# Designing a minibinder against an Immunity protein 30 domain

The binder covers a mostly helical surface, where acidic side chains lie among hydrophobic patches. It belongs to an Immunity protein 30 domain-containing protein from Bacillales.

Target sequence: MNLEEIENLPDVLPTETLALMFQNVLNEFDIGKIEEKDFLLILSQLTDRQVMTYELLESEVRDGTDKALCRLWNTDSYDDVDIILSIVVNLGLKNCFQKIKDSINQDRDIDELILKEIIDTIDEVGENISNPYHGLEGFK

Starting binder, 94 residues: GDLADELREIADRILDVLQTKDLSPGNREAVRRAYDLIADASEKARELIRSGEITLDEALRRVLEAKRVFRRATGEPLPGRFSPARLVGLLVAP

Co-folded model of the target and the binder:
Amino acid sequence: MNLEEIENLPDVLPTETLALMFQNVLNEFDIGKIEEKDFLLILSQLTDRQVMTYELLESEVRDGTDKALCRLWNTDSYDDVDIILSIVVNLGLKNCFQKIKDSINQDRDIDELILKEIIDTIDEVGENISNPYHGLEGFK
Amino acid sequence: GDLADELREIADRILDVLQTKDLSPGNREAVRRAYDLIADASEKARELIRSGEITLDEALRRVLEAKRVFRRATGEPLPGRFSPARLVGLLVAP
């Protein structure tokens, strides 16, 4: 599916349908059918819809997404940082989140605005990376 | 608080696009609609929290529509990091 088709999807979709879509996008990225920029935008669109399910993405597909974002994570582009942080937090991608935390502890020259967004995200998530819906516990 | 501050930040970034980007009249209207959707989601969130989950879903749909409209009008994603906890927290915060 291309970006326009993904953007026009219904806002509410079954979790099972979304898992198939995520897997298809991962497969198409792996074989080079989708460029990196479009891949991140498509994942962002699917992630927003996953949020609407109030459920975790299926574990194998979630792990595949986590691995892909670990490979793409960089601290050189604000746009990459912003979009990857959003996906990681919204899907609860714990391996990529750990890599992100490690990035600020390594001897790197990170732009101040990028560093601030990473630190703010780490502080907001705290111990709750594996439960992206933890803020809902007080609401029923 | 936090909800008002976050929405002001998003709204300010959208208004900055209106001031700085050379947009067609149609695309400028779309960006203004994205601003209105964000503002409406904020105002409705306080009222909708008491109504239940369907009301929360509708507020989140406004955010999704704003994201779509903004990207089509500008070629770029709506600025700002979003998480389920943050979006819900912003919508339901006192």

All structures and effects here come from computational comparisons, with nothing measured. Each variant makes swaps in the template, the best binder so far, and is judged against it.

## 1. R61L and V88A

How would you describe the impact of R61L and V88A on binding?

Result: Negligible, the prediction suggests. In binder helix 3, L61 keeps arginine's contact with target D11 and adds M52. In helix 4, A88 still meets target L136 and adds G135. Binder F82 loses its backbone hydrogen bond to target S86, so gains and losses may cancel. The template stays.

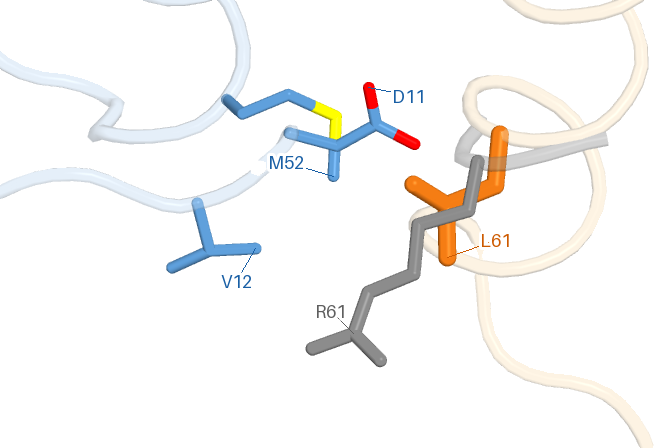
R61L beside target D11, V12 and M52, with the old side chain gray, the new one orange and target residues blue. Here and below, any dashes link polar atoms that lie close in one sampled model; the description keeps to bonds found in a majority of the models.

## 2. R61E and K67I

Is the R61E, K67I variant expected to keep, gain or lose binding?

Result: Likely to lose it. The binder cannot be placed confidently, so explanations rest on the old contacts. Glutamate brings negative charge near target D11, and isoleucine cannot replace K67's salt bridge to target D48.

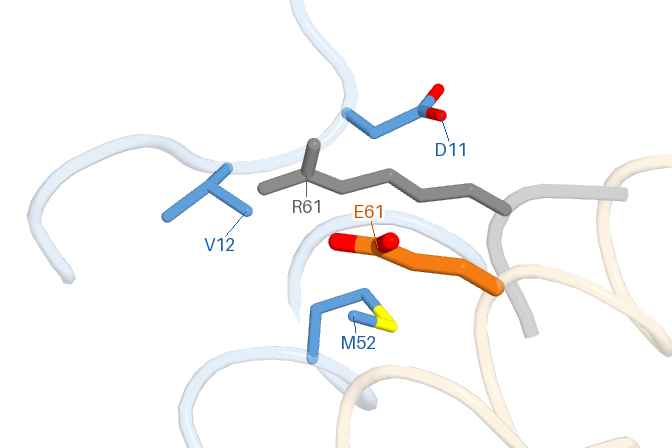
R61E with target D11, V12 and M52.

## 3. E53I, L60R and R71A

Would E53I, L60R and R71A be a gain or a loss?

Result: A predicted loss, with an uncertain pose. Binder loop residue E53 has no steady target contact. In helix 3, however, L60R puts a charge against greasy target M52, while R71A removes the side chain that touches target L3 and pairs with E7. Either could be costly.

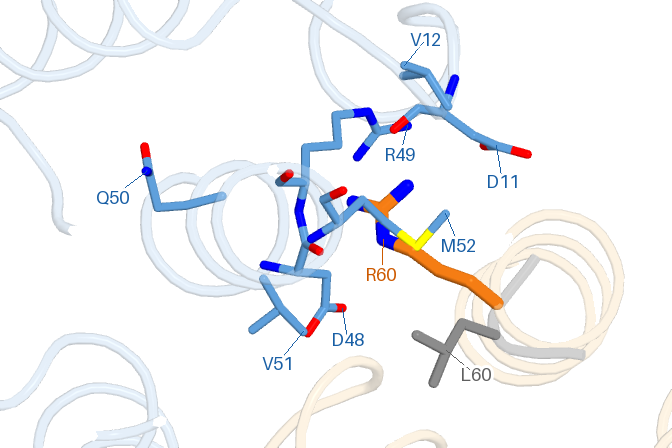
L60R, laid onto the template's pose, near target D48, R49, V51 and M52.

## 4. R61M and K67H

What impact do R61M and K67H have on binding?

Result: Negative, most likely, and no reliable pose emerges. Since binder position 61 tolerates leucine near target D11, suspicion falls on K67H. Histidine is shorter than lysine and mostly neutral, making it a poor partner for target D48.

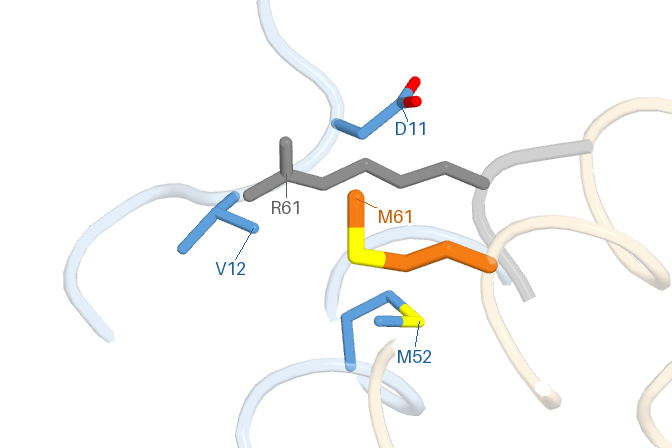
R61M with target D11, V12 and M52.

## 5. R13E, K67I and R72E

Should R13E, K67I and R72E keep, gain or lose binding?

Result: Likely to lose it, with the placement in doubt. R13, in binder helix 1, only grazes target Y78. K67I again forfeits the pairing with target D48, and R72E puts an acid where arginine bonds to target E7 and N8, plausibly turning attraction into repulsion.

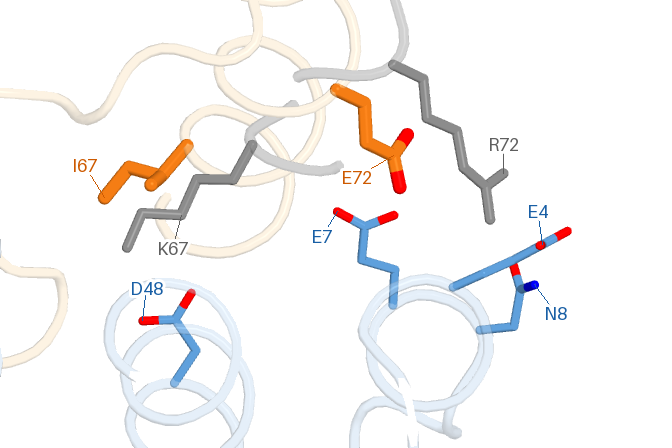
R72E and K67I with target E4, E7, N8 and D48.

## 6. R71V, F82Q and P84A

Do R71V, F82Q and P84A amount to a gain or a loss?

Result: A computed loss, without a trustworthy pose. Valine cannot form R71's salt bridge to target E7. Alanine offers less surface than P84, which nestles against target V51, N90, P132 and Y133. Binder loop residue F82 bonds to target S86 and N90 through its backbone, so glutamine's effect is harder to judge.

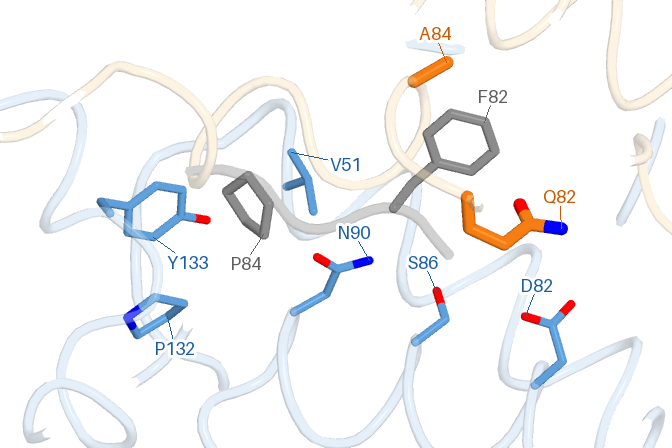
P84A and F82Q, laid onto the template's pose, with target V51, S86, N90, P132 and Y133.

## 7. L64P, P84H and V88A

How would you describe the impact of L64P, P84H and V88A?

Result: Probably negative, and the pose is unresolved. L64 lies within binder helix 3, against target D11, D48 and M52, where proline could disrupt both helix and packing. The helix 4 swaps change side chains facing target V51 and L136, and their share cannot be separated.

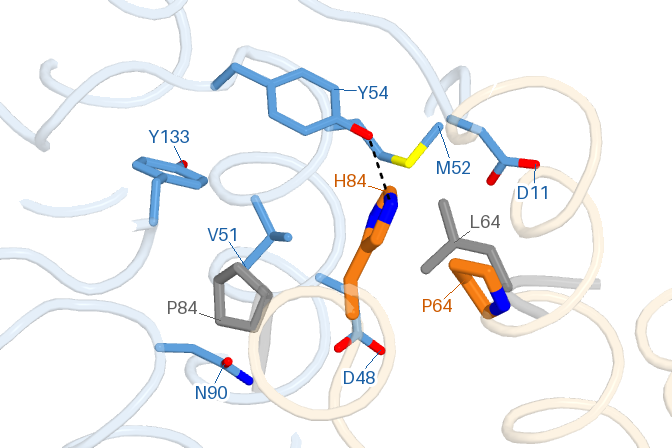
P84H and L64P with target D48, V51, M52, Y54 and Y133.

## 8. L64R and R81E

Is the L64R, R81E variant expected to keep, gain or lose binding?

Result: Likely to lose a great deal, with no dependable pose. Arginine at binder position 64 puts charge against target M52 and near R49. In the loop, R81 bonds to target T121 and E124, and glutamate would probably repel the latter.

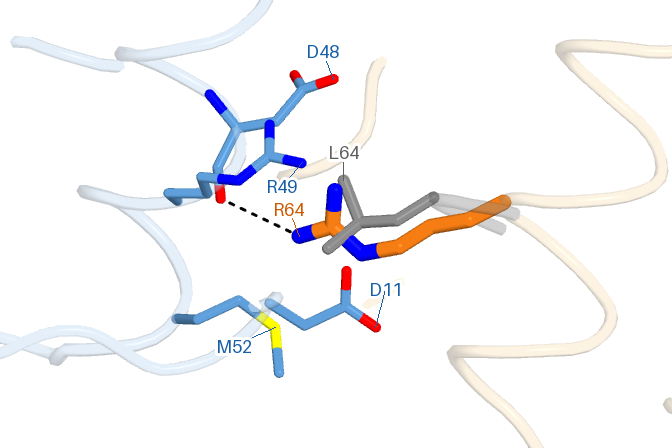
L64R with target D11, D48, R49 and M52.

## 9. R61L, L64F and P79R

Would R61L, L64F and P79R be a gain or a loss?

Result: A predicted gain, and all three enter the template. Binder L61 adds target M52, while F64 keeps D48 and M52 but leaves D11. In the loop, where P79 has no steady contact, R79 lies against target Y78 and forms a salt bridge to D79. Hydrophobic cover for the methionine and a new charge pair may both help, despite binder F82 losing its bond to target S86.

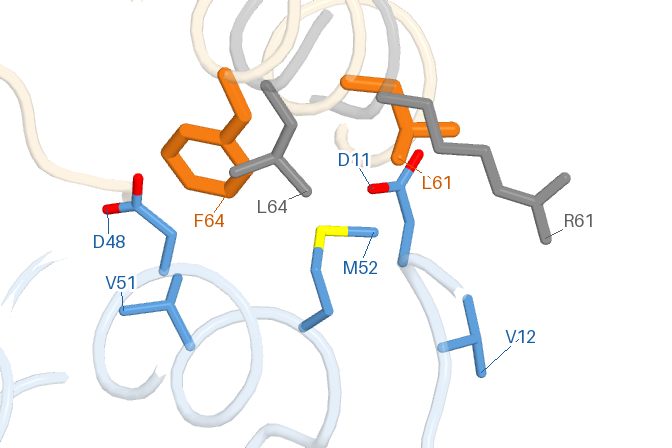
L64F and R61L with target D11, D48, V51 and M52.

## 10. F82Y and V88Y

What do F82Y and V88Y do to binding?

Result: Very little, most likely, so the template stands. Binder Y82 gives up a faint contact with target N90. Y88 keeps target L136 and F139 and adds G135, but binder L91 leaves F139. Extra bulk here seems to buy nothing overall.

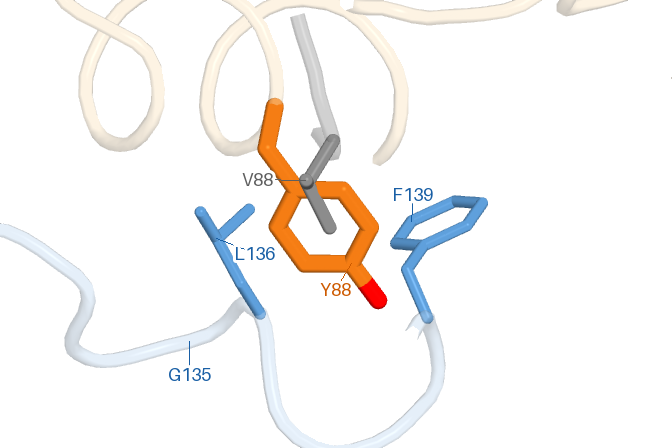
V88Y with target G135, L136 and F139.

## 11. S42A, P84H and V88A

Should S42A, P84H and V88A keep, gain or lose binding?

Result: Likely to gain, and all three carry forward. Binder H84 retains target V51 and L136 and adds Y54 and Y133, whose rings may suit histidine's flat side chain. Binder F82 gains a backbone bond to target N90. A88 only brushes target G135 and L136, and position 42 in helix 2 makes no steady contact. P84H and V88A also appear in variant 7, which points to L64P as the problem there, although the templates differ.

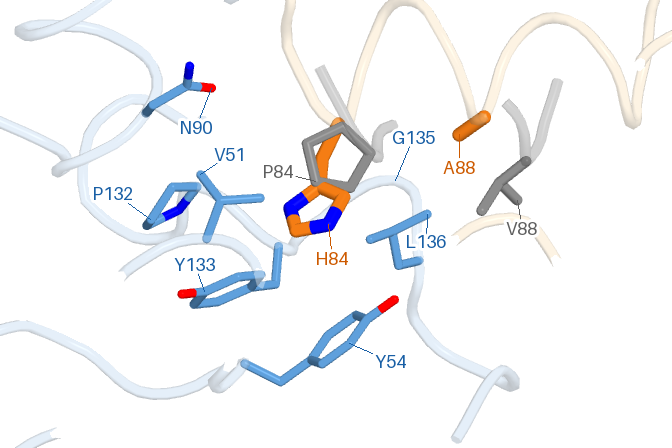
P84H and V88A with target V51, Y54, Y133, G135 and L136.

## 12. D57V and L60K

Are D57V and L60K a gain or a loss?

Result: A large predicted loss, with no convincing placement. In binder helix 3, D57 touches target M52 and Y54 and hydrogen-bonds to the tyrosine, which valine's side chain cannot do. Lysine at 60, like arginine before it, probably suits target M52 less well than leucine.

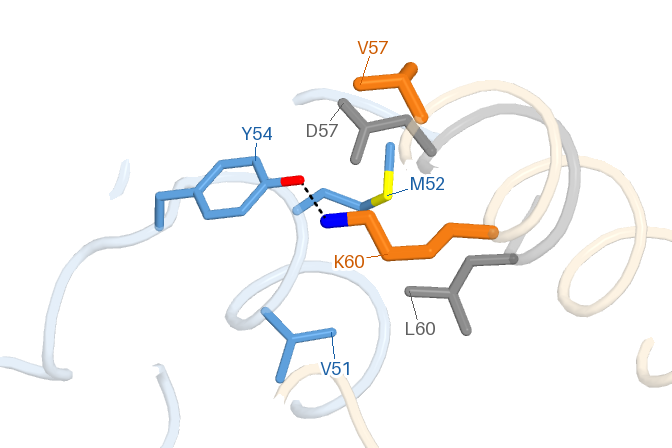
L60K and D57V with target V51, M52 and Y54.

## 13. E6R, I49V and R86A

How would you describe the impact of E6R, I49V and R86A?

Result: Negative, most likely. In binder helix 4, R86A trades packing and a salt bridge with target E124 for a glancing touch. R6 in helix 1 newly pairs with E124, apparently without compensating. Position 49 in helix 2 has no steady target contact either way.

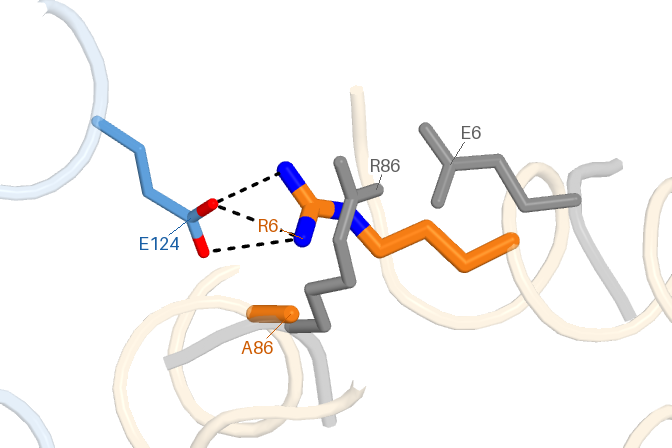
R86A and E6R with target E124.

## 14. K21R and A45G

Is the K21R, A45G variant expected to keep, gain or lose binding?

Result: Likely to gain substantially, and both swaps join the template. Neither binder position, 21 in a loop or 45 in helix 2, steadily touches the target before or after. Elsewhere, binder F64 reaches target V51, P77 meets L41 and H84 hydrogen-bonds to Y54, while binder R81 loses target E117 and L91 loses F139. The binder may settle differently, but the contacts do not explain so large a gain.

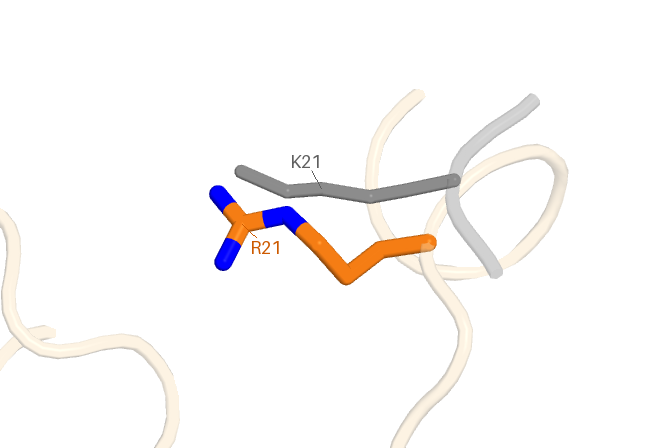
K21R, with no target residue close enough to draw.

## 15. D57V, R68H and R72K

Would D57V, R68H and R72K be a gain or a loss?

Result: A large computed loss. Along binder helix 3, V57 loses the hydrogen bond to target Y54, as does H84 in helix 4. H68 bonds to target Q45 and ends a like-charge approach to R49, but surrenders the D11 salt bridge. K72 only skims target E7 and N8, suggesting that arginine's reach and hydrogen bonding matter as well as its charge.

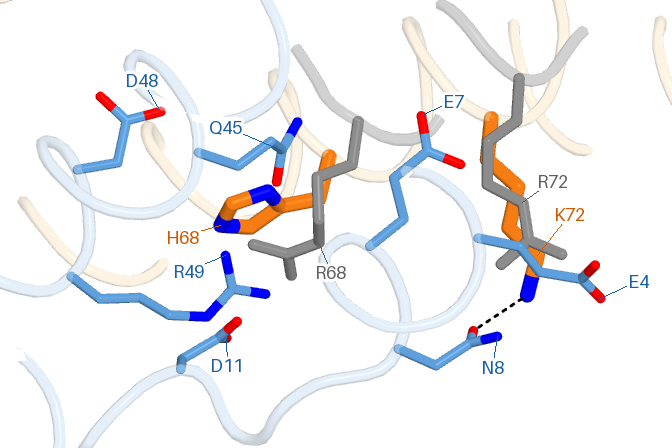
R68H and R72K with target E7, N8, D11, Q45 and R49.

## 16. F82L and R86A

What impact do F82L and R86A have on binding?

Result: Strongly negative, the prediction suggests. Binder L82 lacks F82's backbone bond to target N90. A86 and binder S83 hydrogen-bond to target E124, but the R86 salt bridge is gone. Binder P77, S83 and H84 also lose interactions with target I83, V89 and Y54, respectively, hinting that the whole loop shifts.

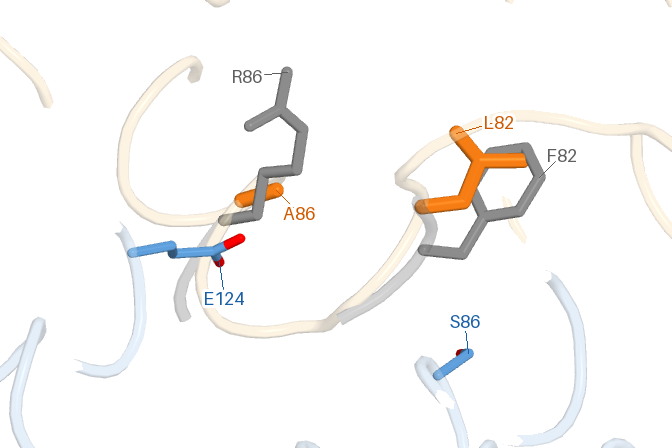
R86A and F82L with target S86 and E124.

## 17. G1M and F82L

Should G1M and F82L keep, gain or lose binding?

Result: Likely to lose it. The binder's first residue makes no steady contact in either form. L82 again lacks the bond to target N90, and binder A85 leaves target H134. With R86 intact, this points toward F82L. An aromatic ring may help shape the loop, consistent with tyrosine being tolerated earlier.

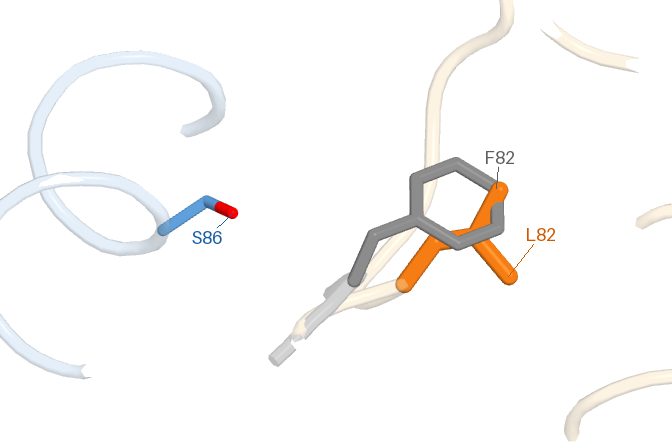
F82L with target S86.

## 18. L56F and G89A

Do L56F and G89A bring a gain or a loss?

Result: A predicted gain, and both are kept. In binder helix 3, L56 only grazes target Y54 and L136, whereas the larger F56 rests against L136. Position 89 has no steady target contact, though alanine may stabilize helix 4. Binder R81 also gains hydrogen bonds to target D82 and T121, and A88 settles against G135. Neither swap can take sole credit.

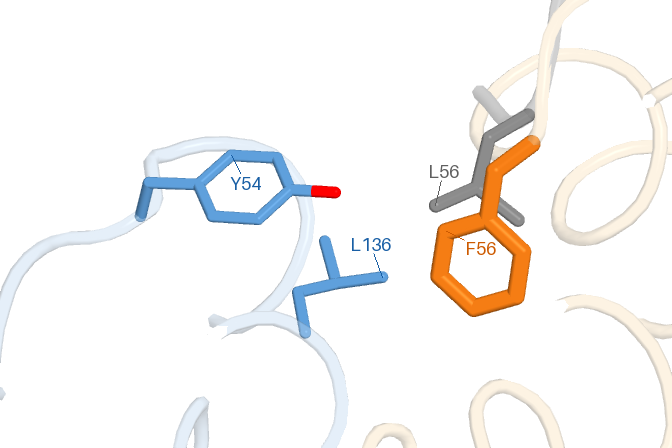
L56F with target Y54 and L136.

## What this target wants

Variant 18 is the best overall, with a confidently modelled interface and far better predicted binding than the start. It carries K21R, S42A, A45G, L56F, R61L, L64F, P79R, P84H, V88A and G89A.

Final binder: GDLADELREIADRILDVLQTRDLSPGNREAVRRAYDLIADAAEKGRELIRSGEITFDEALLRVFEAKRVFRRATGEPLRGRFSHARLAALLVAP

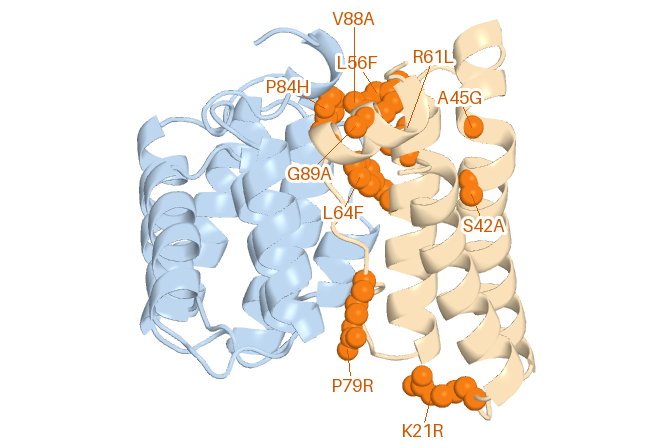
The final complex, with the target pale blue, the binder pale orange and side chains that differ from the start as orange spheres.

The predictions favor hydrophobic cover bordered by positive charge, although swaps made in groups leave individual contributions uncertain. Binder L60, L61 and F64 surround target M52, and F56 meets L136. Binder D57 and H84 hydrogen-bond to target Y54, with H84 also packing against V51, Y133 and L136.

Around these patches, basic binder residues match target acids: K67 with D48, R68 with D11, R71 and R72 with E7, R79 with D79, and R81 and R86 with E124. The binder loop adds backbone bonds and seems to prefer an aromatic residue at 82, while alanine suffices at 88.

The predictions argue against removing or reversing those positive charges, placing charge at binder position 60 or 64, putting proline in helix 3, or giving up D57's hydrogen bond.